# Side-chain replacements in a minibinder against a Pseudomonas DUF6566 protein

The target is a DUF6566 domain-containing protein from Pseudomonas, possibly just one domain of it: MRSRSEQHTVMDDYKGYDIAVRITGPTDKDAGKGFTATISISKNGEEVFPTFKESDTSHRTDDEAVQAGITIARQEIDKLD

The starting design is an 87-residue minibinder: SRFYEPEGGAYYLKNLTKKENIEMLRIIIKNVPKYAAKVRAALEEVESLDEDDEEAQNSVLSDVAFGIPYSLLKPAFKEFFKWLKAQ

Backbone model:
């Protein structure tokens, strides 16, 4: 029986920006680390800044990582306006 | 809109079969010509994976979708979910 790394992308739109959050789940190596989020924000088909990873944070569940990633993305968008 | 609900897109695409991953990638190619070459490369990769290696297949889809703006993917997601319901 082997632990699988889960990876999927969740998408959102906010104030005309496109948000993508890639969720990466734990592996055998990282079994105690939980889920992490990588965030991409673009507008009109172009990145507004480099894709970044949620630093030094992991979440117990997939859903928590999704919520955190979307929240961070929306906060960054609010700074641009 | 909720970003991980069935109507919300990529999160719903988790745990797809090989057939479903292939169909989604084909629909993206049709709907998003700007990214067709990148997505076609992902399609070829999924086609080469064993049918039961769904984790790898879903990861390929996730990676390529992550690199495409959601506004461009929305029509493809809508078409895919319509196809999926018809199965």

The site lies mostly on the target's strands, at residues 7–13, 18–22 and around Ser40, with nearby loop and helix residues at its margins. The binder meets it with an N-terminal loop and helices 3 and 4.

All structures and effects here come from computer prediction, and none has been confirmed by experiment. Each variant is made from, and compared with, the working design, meaning the best one so far.

## Arg2Met

Arg2, in the binder's N-terminal loop, has no consistent contact with the target. With methionine, predicted binding is essentially unchanged. The new side chain finds no partner either, and Arg2 stays.

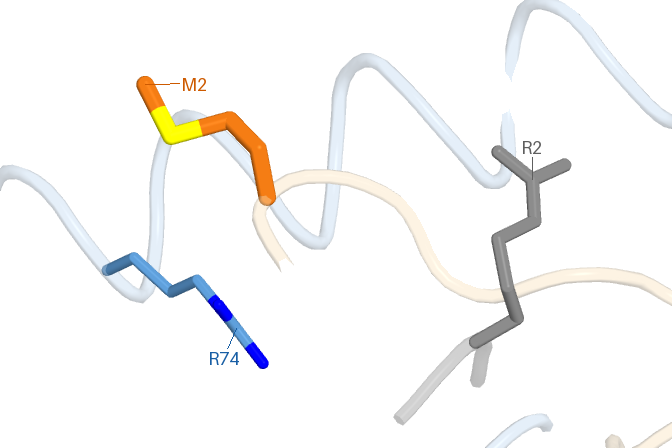
Arg2Met near target Arg74, with the old side chain gray, the new one orange and the target blue. Each close-up shows one of several predicted models, with close polar atoms joined by dashes; the discussion ignores those that don't recur across predictions.

## Phe66Gly

Phe66, on binder helix 3, rests against target Thr9, Ala20, Val21, Arg22, Thr38, Ser40 and Thr51. Glycine here is predicted to diminish binding. The binder can no longer be placed reliably, probably because a broad packing surface is gone and glycine also destabilizes helices.

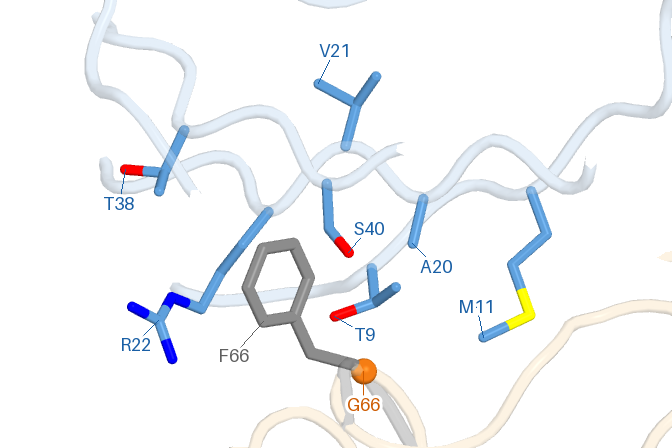
Phe66Gly laid onto the earlier pose, with target Thr9, Ala20, Arg22 and Ser40.

## Phe3Met

The binder's loop residue Phe3 only grazes target Val10 and Met11. Replacing it leaves predicted binding about the same. Methionine makes no lasting contact, suggesting the ring contributes little, and the working design stands.

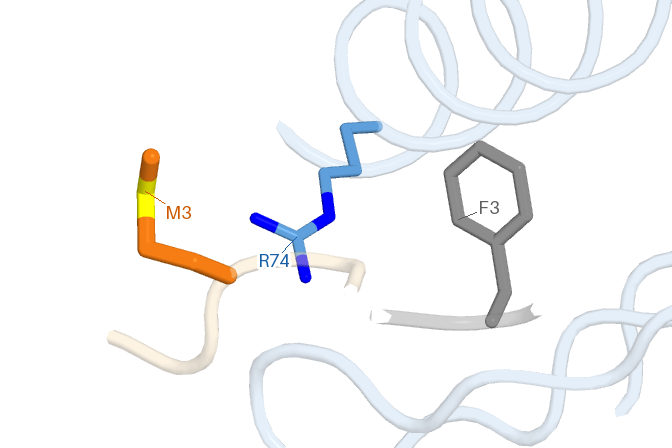
Phe3Met near target Arg74.

## Phe66Tyr

This replacement adds a hydroxyl to the binder ring that lies across the target's strands. The variant is predicted to bind worse. Its position on the target is uncertain; the site may lack room or a hydrogen-bond partner for the hydroxyl.

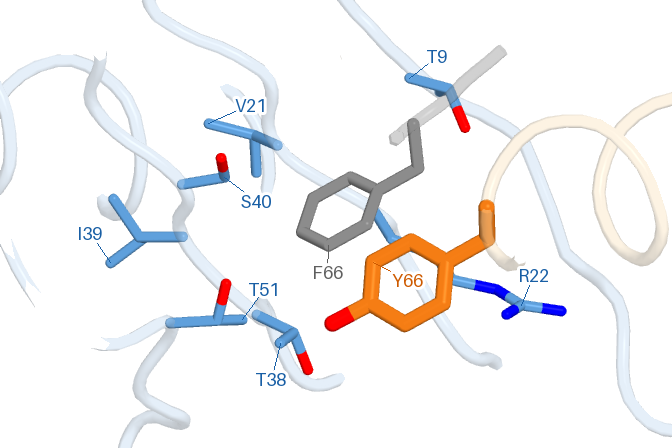
Phe66Tyr among target Thr9, Val21, Arg22, Thr38 and Ser40.

## Ser62Leu

Ser62, on binder helix 3, sits against target Gln7 and His8 and hydrogen-bonds to the His8 backbone and to Thr9. With leucine, predicted binding is reduced. No dependable arrangement emerges, plausibly because a bulky group without a hydroxyl cannot nestle against this strand.

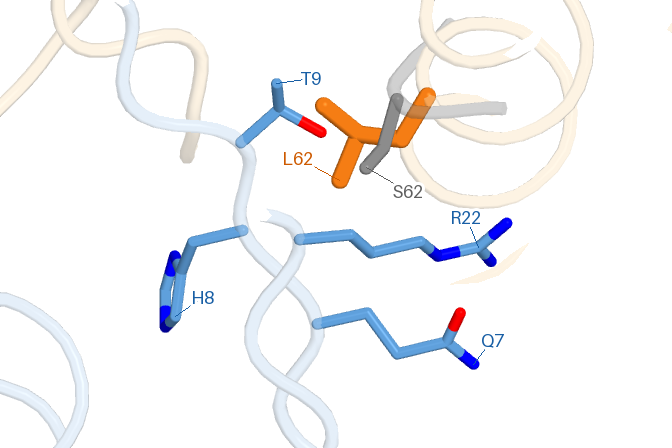
Ser62Leu beside target Gln7, His8, Thr9 and Arg22.

## Tyr11His

Tyr11, in the binder's loop, leans on target Val10 and Val66. Histidine is predicted to boost binding. That packing gives way to a backbone-to-backbone hydrogen bond with target Met11, so the smaller ring may let the loop settle against the strand. His11 enters the working design.

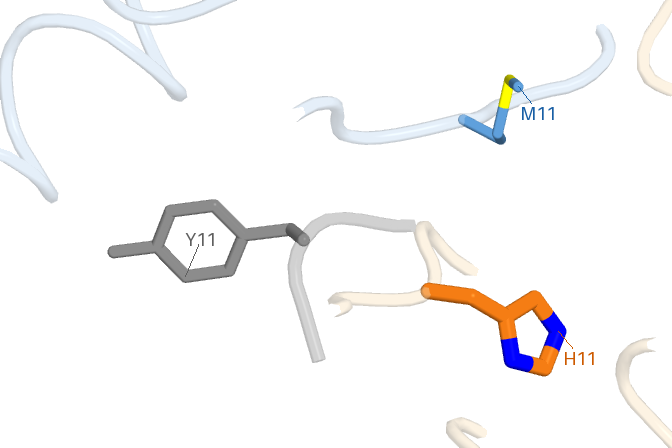
Tyr11His beside target Met11.

## Leu13Ala/Lys74Asp

The binder's loop residue Leu13 brushes target His8 and Thr9, while Lys74 on helix 4 forms a salt bridge with target Asp13. Predicted binding is greatly reduced. The model finds no trustworthy placement. Facing one aspartate with another probably causes repulsion, but shortening Leu13 could also unsettle the loop, and the effects cannot be separated.

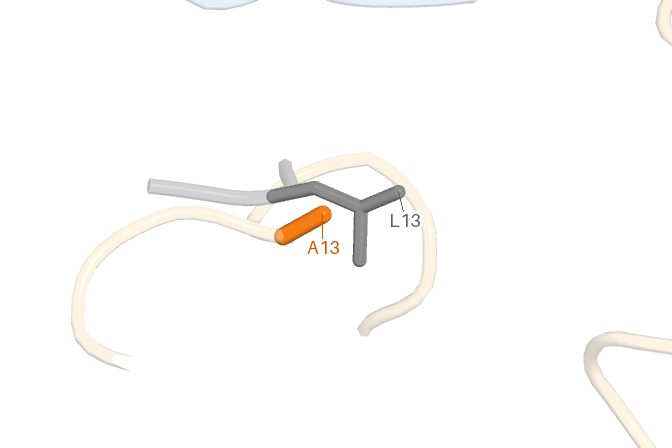
Leu13Ala, with no target residue close enough to draw.

## Ser62Thr

Binder Ser62 still touches target Gln7 and His8 and hydrogen-bonds to Thr9. With threonine, the design is predicted to bind far worse. Again the docking is uncertain. Since threonine keeps a hydroxyl, this result and the leucine one together suggest a space too tight for anything larger than serine.

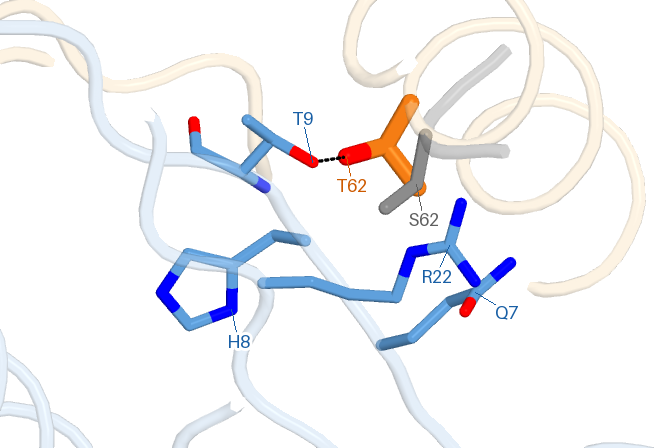
Ser62Thr beside target Gln7, His8, Thr9 and Arg22.

## Ala10Gly

Ala10, in the binder's loop, lightly touches target Val10, Met11 and Asp12. Removing its methyl group improves predicted binding. Glycine itself makes only faint contact, but binder Ala65 now meets target Thr9, and binder Pro69 meets target Asp18. A more adaptable loop may let the whole binder seat better. Gly10 is carried forward.

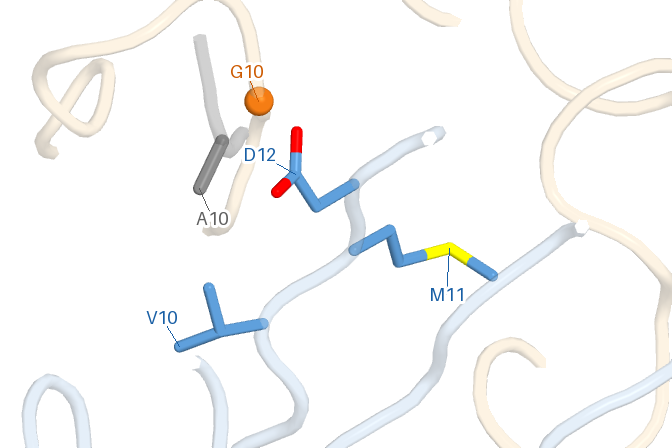
Ala10Gly beside target Val10, Met11 and Asp12.

## Tyr12Phe/Lys14Arg

In the binder's loop, Tyr12 lies against target His8 and Val10, and Lys14 touches His8 and pairs with target Asp62. These conservative replacements are predicted to diminish binding.

Arg14 keeps those contacts and adds a salt bridge to target Asp63, but Phe12 merely skims target Thr9. Binder Ala65 and Phe66 also lose contact with target Thr9 and Ile39, respectively. Lost packing may outweigh the extra charge pair, though neither replacement is tested alone.

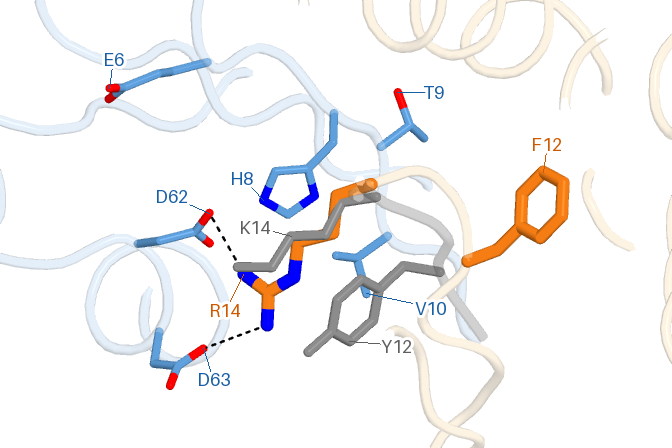
Tyr12Phe/Lys14Arg with target His8, Val10, Asp62 and Asp63.

## Val60Ile/Phe66Tyr

On binder helix 3, Val60 has no regular target contact, while Phe66 covers its strand patch, including target Ile39. Predicted binding falls sharply.

Ile60 remains off the interface. Tyr66 keeps target Thr9, Ala20, Arg22 and Ser40 but loses Val21, Thr38, Ile39 and Thr51. Tyrosine alone already reduced predicted binding, making it a likely contributor, although Ile60 may add to the loss.

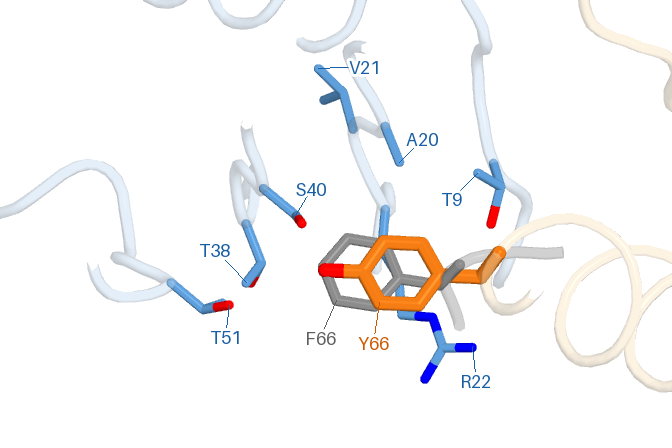
Phe66Tyr with target Thr9, Ala20, Val21, Arg22, Thr38, Ser40 and Thr51.

## His11Pro/Ser59Ala

Binder His11 and Ser59 both make hydrogen bonds through their backbones, to target Met11 and Gln7 respectively. This variant is predicted to bind better.

Both bonds survive, and Ala59 now also packs against Gln7. Binder Gly10, Glu55 and Ser62 gain hydrogen bonds to target Met11, Ser5 and Gln7, respectively. Proline may stiffen the loop while its carbonyl still accepts a bond, and alanine may steady helix 3. The credit cannot be divided, and both join the working design.

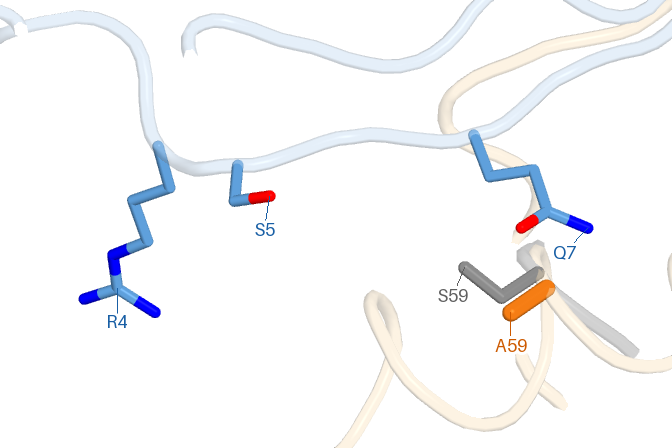
Ser59Ala beside target Arg4, Ser5 and Gln7.

## Tyr70Ile

Tyr70, on binder helix 4, spans target Met11, Asp12 and Asp13. Isoleucine is predicted to diminish binding severely. The complex has no reliable geometry. A short, branched side chain probably cannot match the ring's reach or suit the acidic surroundings.

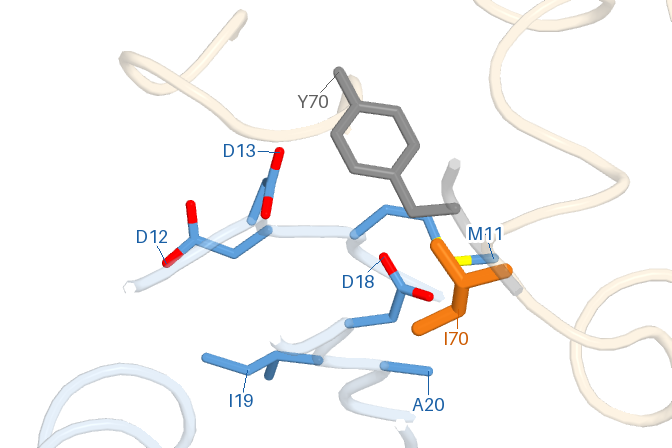
Tyr70Ile near target Met11, Asp12, Asp13 and Asp18.

## Glu55Ile

Glu55, on binder helix 3, touches target Ser5 and hydrogen-bonds to its backbone. With isoleucine, predicted binding is improved.

Ile55 gives up that bond and packs against target Ser5 and Glu6. Target Arg4 gains salt bridges with binder Glu45 and Asp63, plus contact with binder Ala59. Removing a negative charge near Glu6 may let this target loop lie closer. The working design takes Ile55.

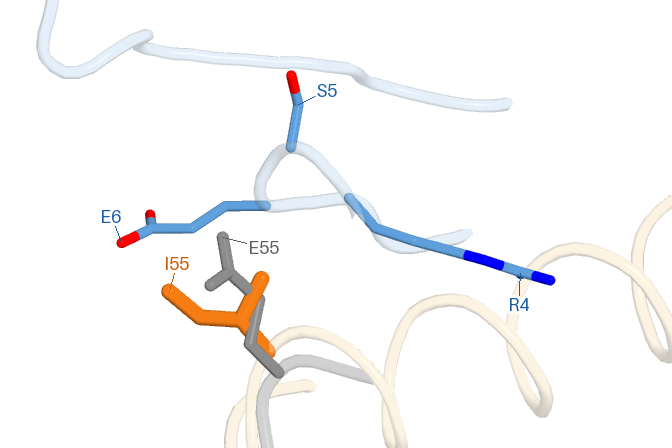
Glu55Ile beside target Arg4, Ser5 and Glu6.

## Phe66Asp

Binder Phe66 still covers the target strands from Thr9 to Thr51. Aspartate leads to much worse predicted binding. No convincing placement remains. Although target Arg22 is nearby, a small charged group presumably cannot replace the ring's packing and is costly to bury.

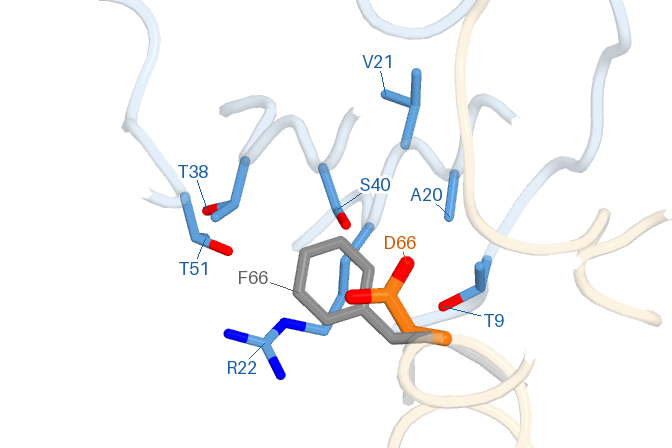
Phe66Asp laid onto the earlier pose, with target Thr9, Ala20, Arg22 and Ser40.

## Pro69Lys

Pro69, in the loop before binder helix 4, rests on target Asp18. Lysine reduces predicted binding. It touches target Ser42 instead of pairing with Asp18. Farther away, both salt bridges to target Arg4 vanish, as does binder Ile55's contact with target Ser5. Proline may therefore help hold the binder in register.

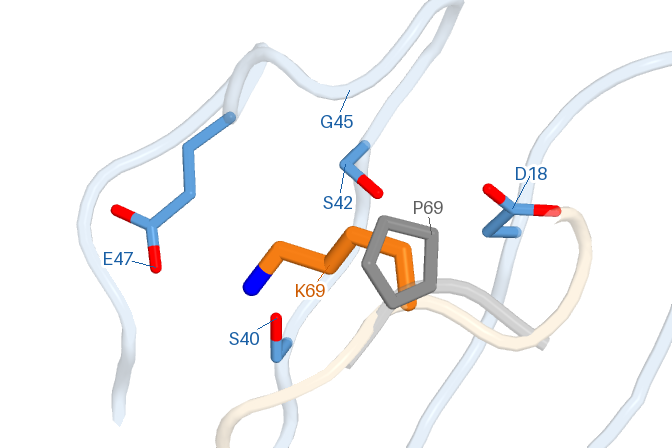
Pro69Lys near target Asp18, Ser40, Ser42, Gly45 and Glu47.

## Phe66Trp/Tyr70Arg

Binder Phe66 covers the patch around target Ala20, and binder Tyr70 lies along target residues 11–13. The variant is predicted to bind far worse. Its placement is unresolved. Tryptophan may be too large, and arginine may pack poorly despite the nearby aspartates, but either or both could be responsible.

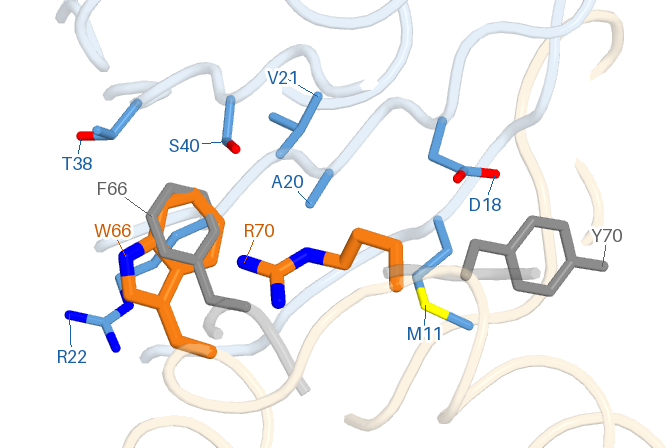
Phe66Trp/Tyr70Arg with target Met11, Asp18, Ala20, Arg22 and Ser40.

## Gly8Trp

Gly8, in the binder's loop, hydrogen-bonds through its backbone to target Arg74. Predicted binding is about unchanged with tryptophan. The ring packs against target Gln67 and Ile70, but the Arg74 bond goes, along with the salt bridge from binder Asp63 to target Arg4. Gains and losses appear to cancel, so Gly8 stays.

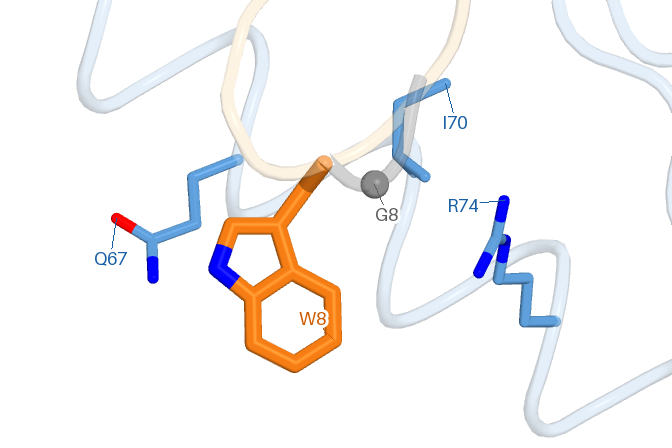
Gly8Trp near target Gln67, Ile70 and Arg74.

## The resulting design

The best design carries Ala10Gly/Tyr11Pro/Glu55Ile/Ser59Ala. It is predicted to bind far better than the start, through a confidently modelled interface.

Its sequence is: SRFYEPEGGGPYLKNLTKKENIEMLRIIIKNVPKYAAKVRAALEEVESLDEDDEIAQNAVLSDVAFGIPYSLLKPAFKEFFKWLKAQ

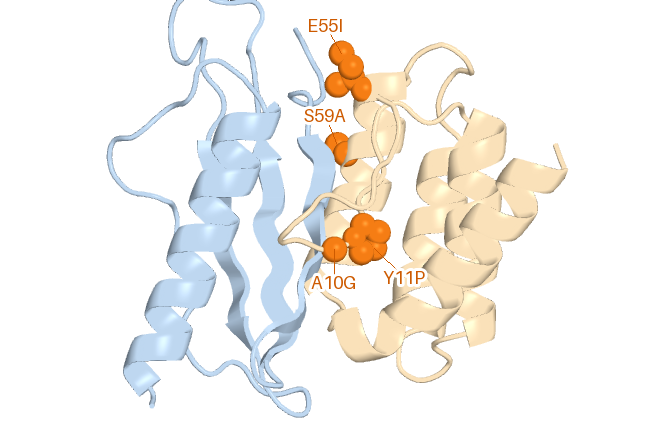
The final complex, with the target pale blue, the binder pale orange and the replaced side chains as orange spheres.

## What this target wants from a binder

The predictions favor phenylalanine at binder position 66, lying across the target's strands, and serine at 62, fitted closely against target residues 7–9. On helix 4 they favor Tyr70 along target residues 11–13, with Pro69 just before it. Binder Lys74 opposite target Asp13, and Tyr12 and Lys14 beside target His8, also look worth keeping, though these are only tested in pairs of replacements.

The predicted gains come from around these anchors: a binder loop with Gly10 and Pro11 that bonds to the backbone of target Met11, and nonpolar Ile55 and Ala59 facing target residues 4–7. Proline and alanine are supported only together. Binder positions 2, 3 and 8 tolerate the replacements tried.

The predictions argue against enlarging binder Ser62, against shrinking, charging or hydroxylating Phe66, and against trading Tyr70 for a short aliphatic side chain or Pro69 for lysine. Even a single added methyl or hydroxyl can be too much at a closely fitted position.